Client: The target is a HAD family hydrolase from Enterococcus: MTYKNIVFDLDDTLYDHQLPFKRSVEKCFPTIDIQQIDNIYKRFRYWSDVAFPKYTKKLISIEQLRIFRCQKTMEEFGIDSISRTEALDFQADYEYELDQITMIPEIHQLLLALHKNHIPIGILSN

The starting nanobody, numbered sequentially along its chain, is: DVQLVESGGGLVQPGGSLRLSCAASESISNLGGLAWYRQGPGEQRELVAVIYSSGATRYADSVKGRFTISRDNAKNMVYLLMSNLRPEDTAVYYCNRLKYGPWGQGTQVTVSS

A model of the two together, with the target as the first chain:
């Protein structure tokens, strides 16, 4: 069967999810070595994954997960003694930056071209 | 969980002002960021303003310069002062902690001549 449809993964294809994280790290932790952003982001995801089972089992709150992952990540990159409120303010700024994210411009132009040529577009969302 | 109850909405003419209030059921001094959102008829809920525990603020471009978010930790209150209101500001306004947890009933703001 030949498909005439194109399906996009919403999270990884349409949006640059590292960019909001980078902006919030730069704002909240200006002394961090931002050249390490790829590694900082990988550790942030790692510590989220470490805490996630406890969160889904209701052993910790989402707030505790968010504090934990921020503190653990930034400590590895030289930012020690991050308080509870500092970790929560980072999460607030990160949510702000996520809310401001726009579609990757090159993908947006591709979607417009597909629409102009009457090619149906499907979206996969996790 | 922290309960957040919105109030202060109403009917106002274009160019008018309103102050919305958000009462928290417990101390907000340790809660981090608090935000106002709004949802117009047939629209998705959108972020309006954020205030951090540090006192720093962020605003949606559509309201920057017209709206002011503030917090009073002693009273467990978050406020949204809205000035120079426009018909497109008509919405139900919600107070929330970073989109997490249940939404309250909100408070209706209607800007109409």
């Amino acid at each position: 069967m030949t498909y005439k449809n194109i399906v996009f993964d919403l999270d990884d294809t349409l949006y640059d999810h590292q960019l909001p994280f980078k902006r919030s790290v730069e704002k909240c932790f200006p002394t961090i070595d931002i050249q390490q952003i790829d590694n900082i982001y990988k550790r942030f995801r790692y510590w989220s994954d470490v805490a996630f089972p406890k969160y889904t089992k209701k052993l910790i709150s989402i707030e505790q997960l968010r504090i934990f992952r921020c503190q653990k990540t930034m400590e590895e990159f030289g930012i020690d003694s991050i308080s509870r409120t500092e970790a929560l303010d980072f999460q607030a700024d990160y949510e702000y930056e996520l809310d401001q994210i726009t579609m990757i411009p090159e993908i947006h132009q591709l979607l417009l071209a597909l629409h102009k040529n009457h090619i149906p577009i499907g979206i996969l969302s996790n | 969980d922290v309960q957040l109850v919105e109030s202060g909405g109403g009917l106002v003419q274009p160019g008018g002002s309103l102050r919305l209030s958000c009462a928290a059921s417990e101390s907000i001094s340790n809660l981090g960021g608090l935000a106002w959102y709004r949802q117009g008829p047939g629209e998705q809920r959108e972020l309006v303003a954020v205030i951090y525990s540090s006192g720093a603020t962020r605003y949606a471009d559509s309201v920057k310069g017209r709206f002011t978010i503030s917090r009073d930790n002693a009273k467990n209150m978050v406020y949204l002062l809205m000035s120079n209101l426009r018909p497109e500001d008509t919405a139900v306004y919600y107070c929330n902690r970073l989109k997490y947890g249940p939404w309250g009933q909100g408070t209706q703001v209607t800007v109409s001549s």

Consultant: Every structure and every effect on binding here is a model's prediction, and nothing has been measured.

Client: In the first trial, what happens to binding when the binder carries S29D/G32R?

Consultant: Predicted binding deteriorates sharply. Both positions are in CDR1, where S29 grazes the target's T85 and G32 its L88 and D89. The variant has no reliable pose. Arginine may be too large for a glycine's place, but the two substitutions can't be judged separately. The starting design remains the reference, our best so far.

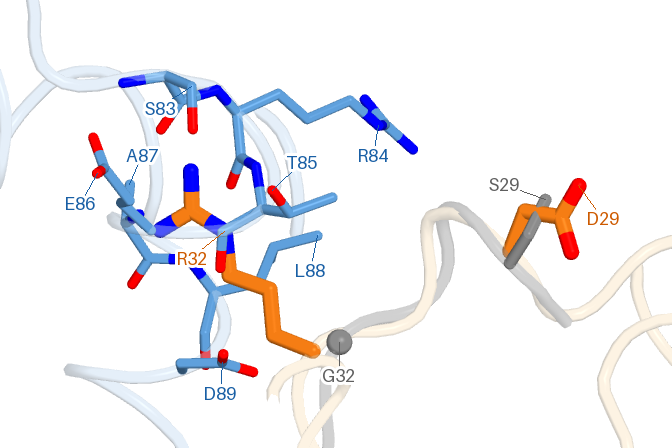
S29D/G32R laid onto the reference pose near target residues S83 to D89, with old side chains gray, new ones orange and the target's residues blue. Only one of the repeated predictions is pictured each time, with dashes for its possible hydrogen bonds; the text follows the consensus of the predictions, so the two can differ.

Client: Does L31P/G32S reduce the binder's affinity for the target?

Consultant: Yes, predicted affinity falls steeply, and the binder can't be placed with confidence. Its L31, like G32, only brushes the target's L88, so lost contacts explain little. Proline restricts the backbone and serine lacks glycine's freedom, so the pair may distort CDR1.

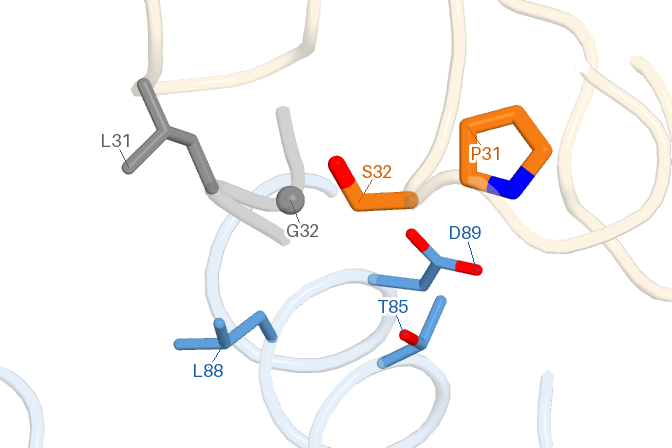
L31P/G32S with the target's T85, L88 and D89.

Client: Give me a call on L31I/G33R/R97E: keep, cut, or indifferent?

Consultant: Cut; modelled binding is far worse, with no dependable pose. In the reference, R97 in CDR3 forms a salt bridge with the target's E63, and glutamate would turn that attraction into repulsion. Meanwhile, G33 in CDR1 lightly touches the target's D89 and A92, where arginine may not fit. Either could be responsible, and the milder L31I can't be cleared.

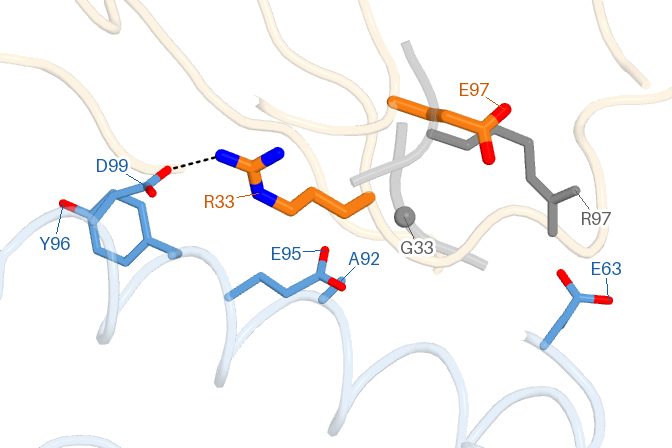
G33R and R97E with the target's E63, A92, E95, Y96 and D99.

Client: Tell me plainly whether N30W/S54A helps or harms binding.

Consultant: Neither, really, according to the prediction. N30 in CDR1 hydrogen-bonds through the backbone to the target's R84, and S54 in CDR2 does likewise to its D89. Both bonds survive, as backbone bonds can when side chains change. W30 also lies against R84, but the pair brings no net gain, so the reference stays.

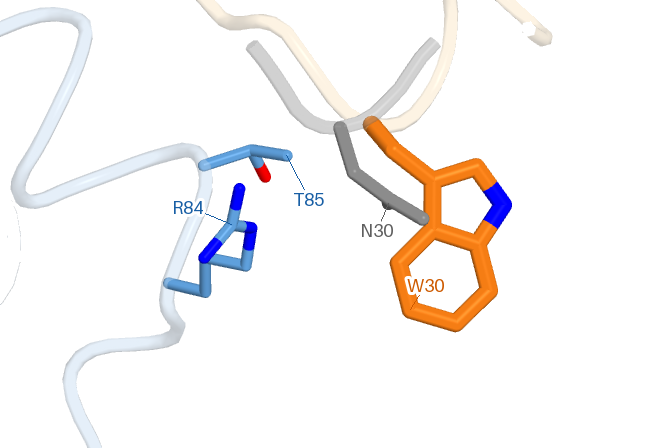
N30W beside the target's R84 and T85.

Client: Does Y52W hurt binding?

Consultant: Yes, it is predicted to hurt badly. Y52 in CDR2 rests on the target's D89, A92 and D93, and hydrogen-bonds to D93. With tryptophan, no convincing pose emerges. The hydroxyl is gone and the ring system is larger, and I suspect the bulk is hard to accommodate against this helix.

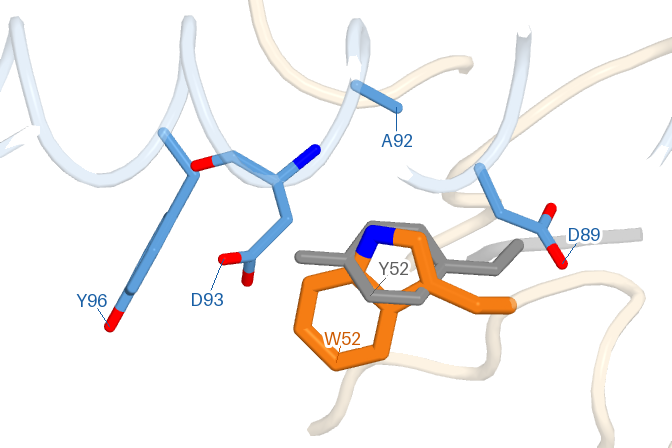
Y52W with the target's D89, A92, D93 and Y96.

Client: What happens to binding with G33F?

Consultant: It probably deteriorates a great deal, and the modelled pose becomes unreliable. This time the binder's G33 changes alone. Its faint contact with the target's D89 and A92 might look like room to fill, but the result suggests that glycine's lack of a side chain lets the loop approach the helix.

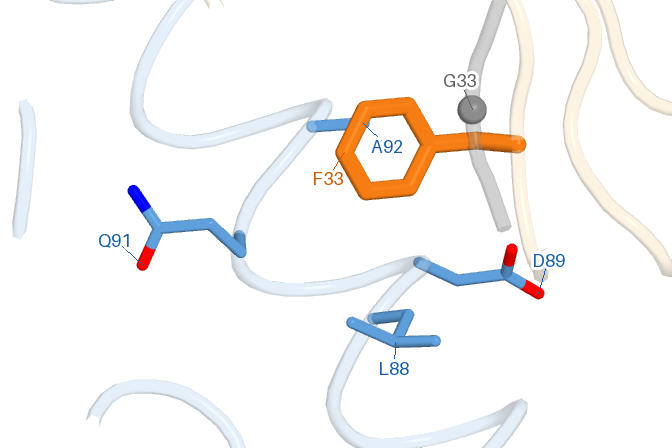
G33F with the target's L88, D89, Q91 and A92.

Client: Does R97N reduce affinity?

Consultant: Yes, predicted affinity decreases, though less drastically than in the other losses so far. Asparagine is shorter and neutral, so it can't replace the salt bridge from the binder's R97 to the target's E63, and the pose is uncertain. Since nothing else changes, I infer that the arginine's reach and charge matter.

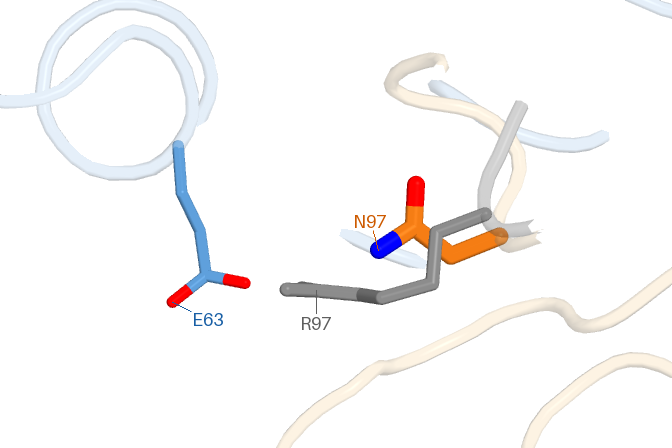
R97N laid onto the reference pose, with the target's E63.

Client: What's your call on Y100D: keep, cut, or indifferent?

Consultant: Cut; computed binding is much worse. Y100 in CDR3 lies against the target's R66. Aspartate might seem a natural partner for arginine, yet it yields no trustworthy pose. The site probably needs the ring's broad surface, which a short, charged side chain can't supply.

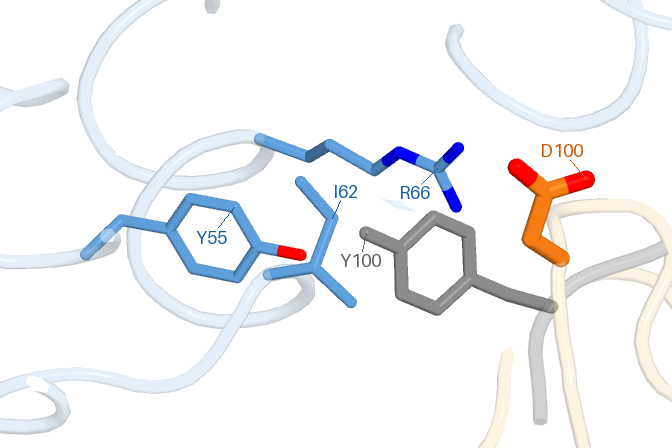
Y100D laid onto the reference pose, with the target's Y55, I62 and R66.

Client: Plainly, does L31K/R97Y help or harm?

Consultant: It harms predicted binding severely, leaving no well-defined pose. Tyrosine removes the binder's charge partner for the target's E63, while lysine puts a charge where leucine skimmed the target's L88. The result fits a need for R97, though either substitution could contribute.

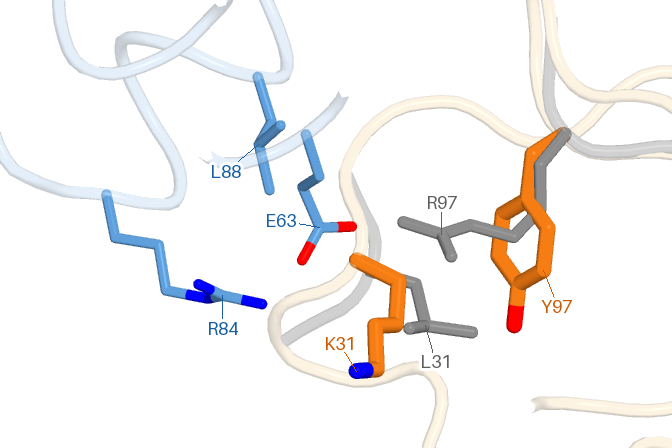
L31K/R97Y laid onto the reference pose, with the target's E63, R84 and L88.

Client: Does L98A hurt binding?

Consultant: No, it is predicted to help. L98 in CDR3 packs against just the target's A92. The smaller A98 nestles against Q91, A92 and E95, and gains a backbone hydrogen bond to the target's R66. Leucine was probably holding the loop away, and trimming it lets CDR3 settle closer. L98A is carried forward in the new reference.

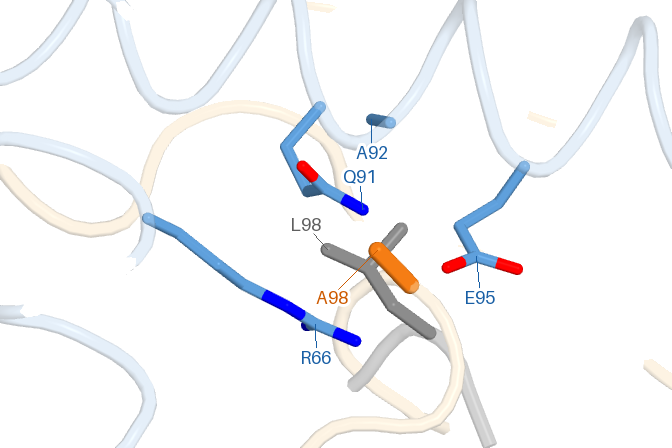
L98A with the target's R66, Q91, A92 and E95.

Client: What happens when that reference carries S54D?

Consultant: Binding probably deteriorates markedly. The binder's S54 now only grazes the target's D89, and with aspartate there is no credible pose. Repulsion between the two acids is conceivable, but so slight a contact doesn't establish it, and the cost may depend on how the rest of CDR2 sits.

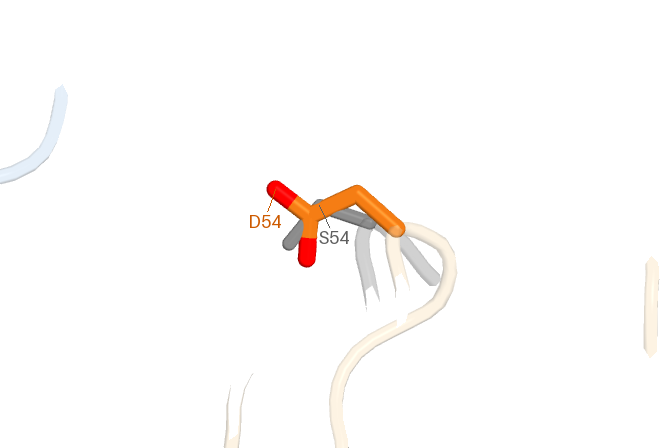
S54D laid onto the reference pose, with no target residue near enough to be drawn.

Client: Does G32P/Y100L reduce affinity?

Consultant: Yes, predicted affinity drops heavily, and the pose is no longer reliable. In this reference, the binder's Y100 packs against the target's I62 and E63, while G32 skirts its T85, L88 and D89. Leucine is hydrophobic but lacks the flat ring, and proline stiffens a flexible position. Either change could be to blame.

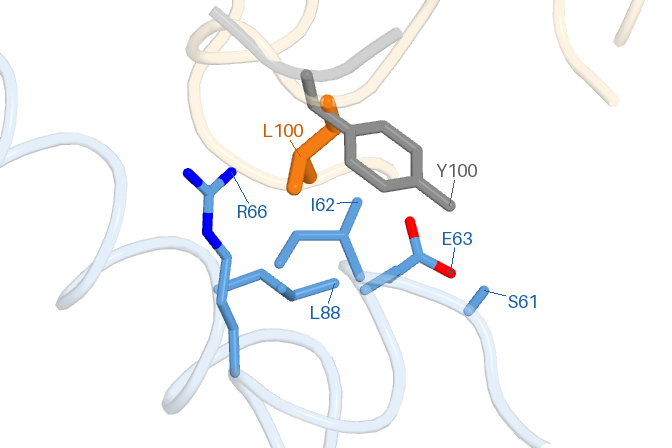
Y100L with the target's S61, I62, E63, R66 and L88.

Client: Give me a call on G33R by itself.

Consultant: Cut; the prediction is far worse. The binder's G33 now makes a backbone hydrogen bond to the target's D89, and arginine leaves no secure pose despite the acidic residues nearby. Together with G33F, this suggests that a large side chain can't fit here, whatever its charge.

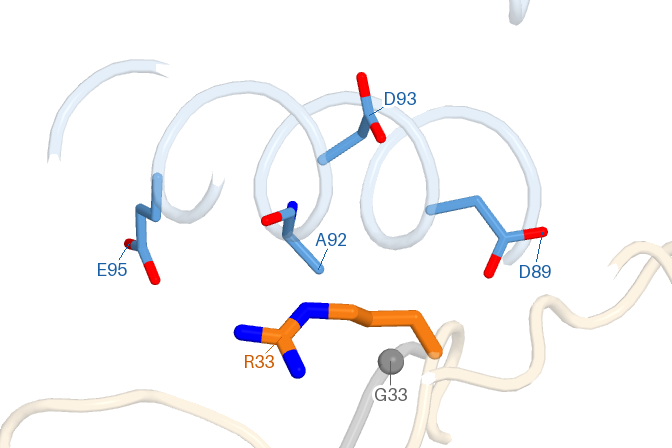
G33R with the target's D89, A92, D93 and E95.

Client: Tell me whether N30R/Y52E helps or harms.

Consultant: It harms modelled binding greatly, and no firm pose remains. The binder's N30 has a backbone bond to the target's R84, so arginine brings like charges close. Glutamate at 52 does the same, replacing a ring that packs against the target's D89, A92 and D93 with another acid. Both repulsions are plausible, but neither is isolated.

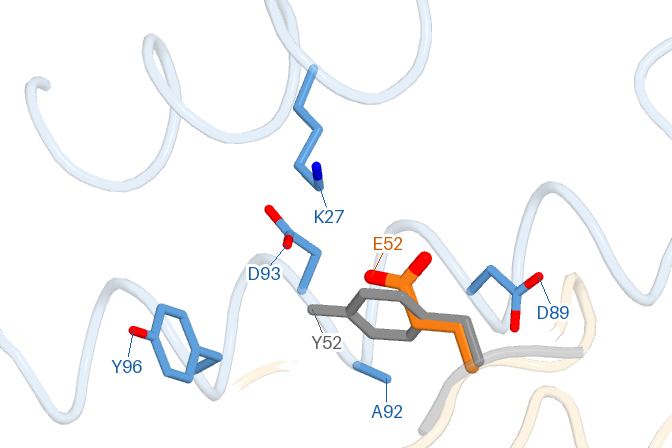
Y52E laid onto the reference pose, with the target's K27, D89, A92, D93 and Y96.

Client: Does Y52M/Y59D hurt binding?

Consultant: No, the prediction is that it helps. M52 keeps tyrosine's packing against the target's D89, A92 and D93 without the hydrogen bond to D93, so that bond appears dispensable. Further along CDR2, Y59 hardly reaches the target's Y96, whereas D59 makes a backbone hydrogen bond to it. A slimmer residue at 52 may let the loop sit better, though the credit can't be divided. Both substitutions join L98A in the reference.

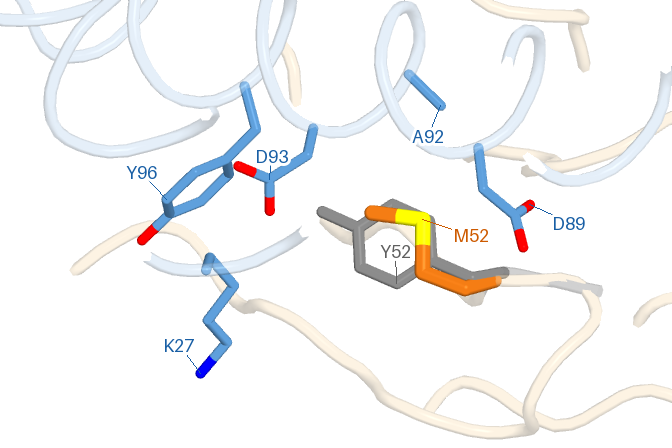
Y52M with the target's K27, D89, A92, D93 and Y96.

Client: What happens to binding with M52L/S54D/D59Y?

Consultant: It probably improves, and this becomes the reference. L52 packs against only the target's D89, and D54 just grazes that residue, as serine did. The restored Y59 keeps the backbone bond to the target's Y96, so that bond doesn't require aspartate. These contacts don't explain the gain.

Still, this design differs from the unsuccessful S54D variant only in having leucine instead of tyrosine at 52. The effect of D54 must therefore be judged with its neighbours, and we can't say that it helps in itself.

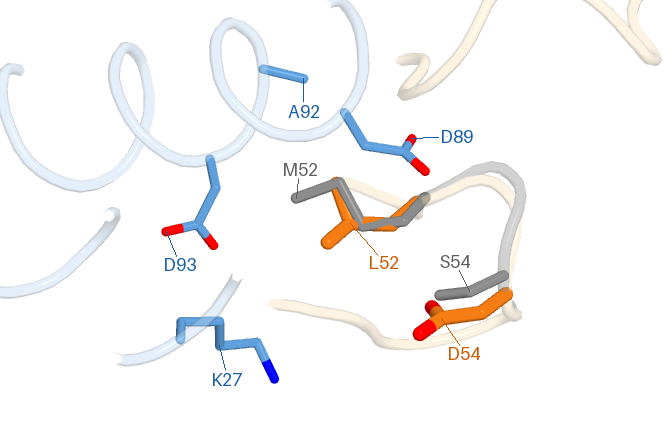
M52L and S54D with the target's K27, D89, A92 and D93.

Client: Does L31T/G33H/R97T reduce affinity?

Consultant: Yes, predicted affinity falls a long way, with no believable pose. Threonine at 97 can't form the salt bridge with the target's E63, even though it removes a positive charge close to the target's R84. Histidine adds bulk where the binder's G33 bonds through the backbone to the target's D89, and T31 replaces a light leucine contact with its L88. Earlier single substitutions make 33 and 97 the likelier culprits. The reference stands.

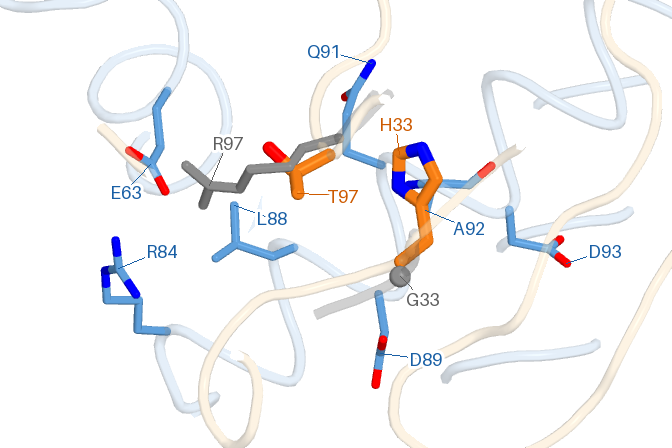
G33H and R97T laid onto the reference pose, with the target's E63, R84, L88, D89, Q91, A92 and D93.

Client: Which design comes out best overall?

Consultant: The one carrying Y52L/S54D/L98A relative to the start: DVQLVESGGGLVQPGGSLRLSCAASESISNLGGLAWYRQGPGEQRELVAVILSDGATRYADSVKGRFTISRDNAKNMVYLLMSNLRPEDTAVYYCNRAKYGPWGQGTQVTVSS

It is predicted to bind far better than the starting design, although confidence in its interface is only moderate.

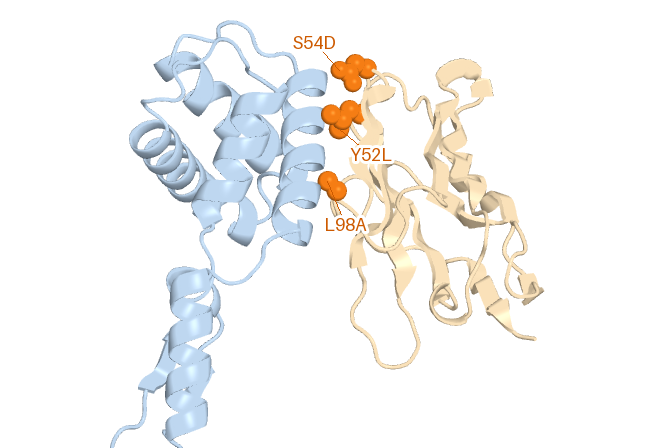
The whole final complex, with the target pale blue, the binder pale orange and the side chains that differ from the start as orange spheres.

Client: So what does this target want from a binder?

Consultant: The predictions favor a close fit against its helices, especially from L88 to D99 and around I62, E63 and R66. In CDR3, they favor arginine at 97 to pair with the target's E63, a small alanine at 98 against its Q91, A92 and E95, and tyrosine at 100 to cover its I62, E63, R66 and L88.

In CDR1, they favor glycine at 33, which hydrogen-bonds to the target's D89. In CDR2, position 52 does best with a medium-sized hydrophobic side chain, leucine or methionine, beside that same aspartate.

The binder's S53 also hydrogen-bonds to the target's D89, and its R58 forms salt bridges with D93 and E97 despite the nearby K27. The target's Y96 is packed against the binder's L47, V50 and R58, and has a backbone bond with Y59. Positions 47, 50, 53 and 58 are never varied, so their preferences remain untested.

The predictions argue against bulk at binder position 33, tryptophan at 52, aspartate at 100, losing R97, and D54 alongside Y52. Substitutions at 31 and 32 also deserve caution, though they appear only in combinations. Above all, a complementary charge doesn't seem to make up for a poor fit.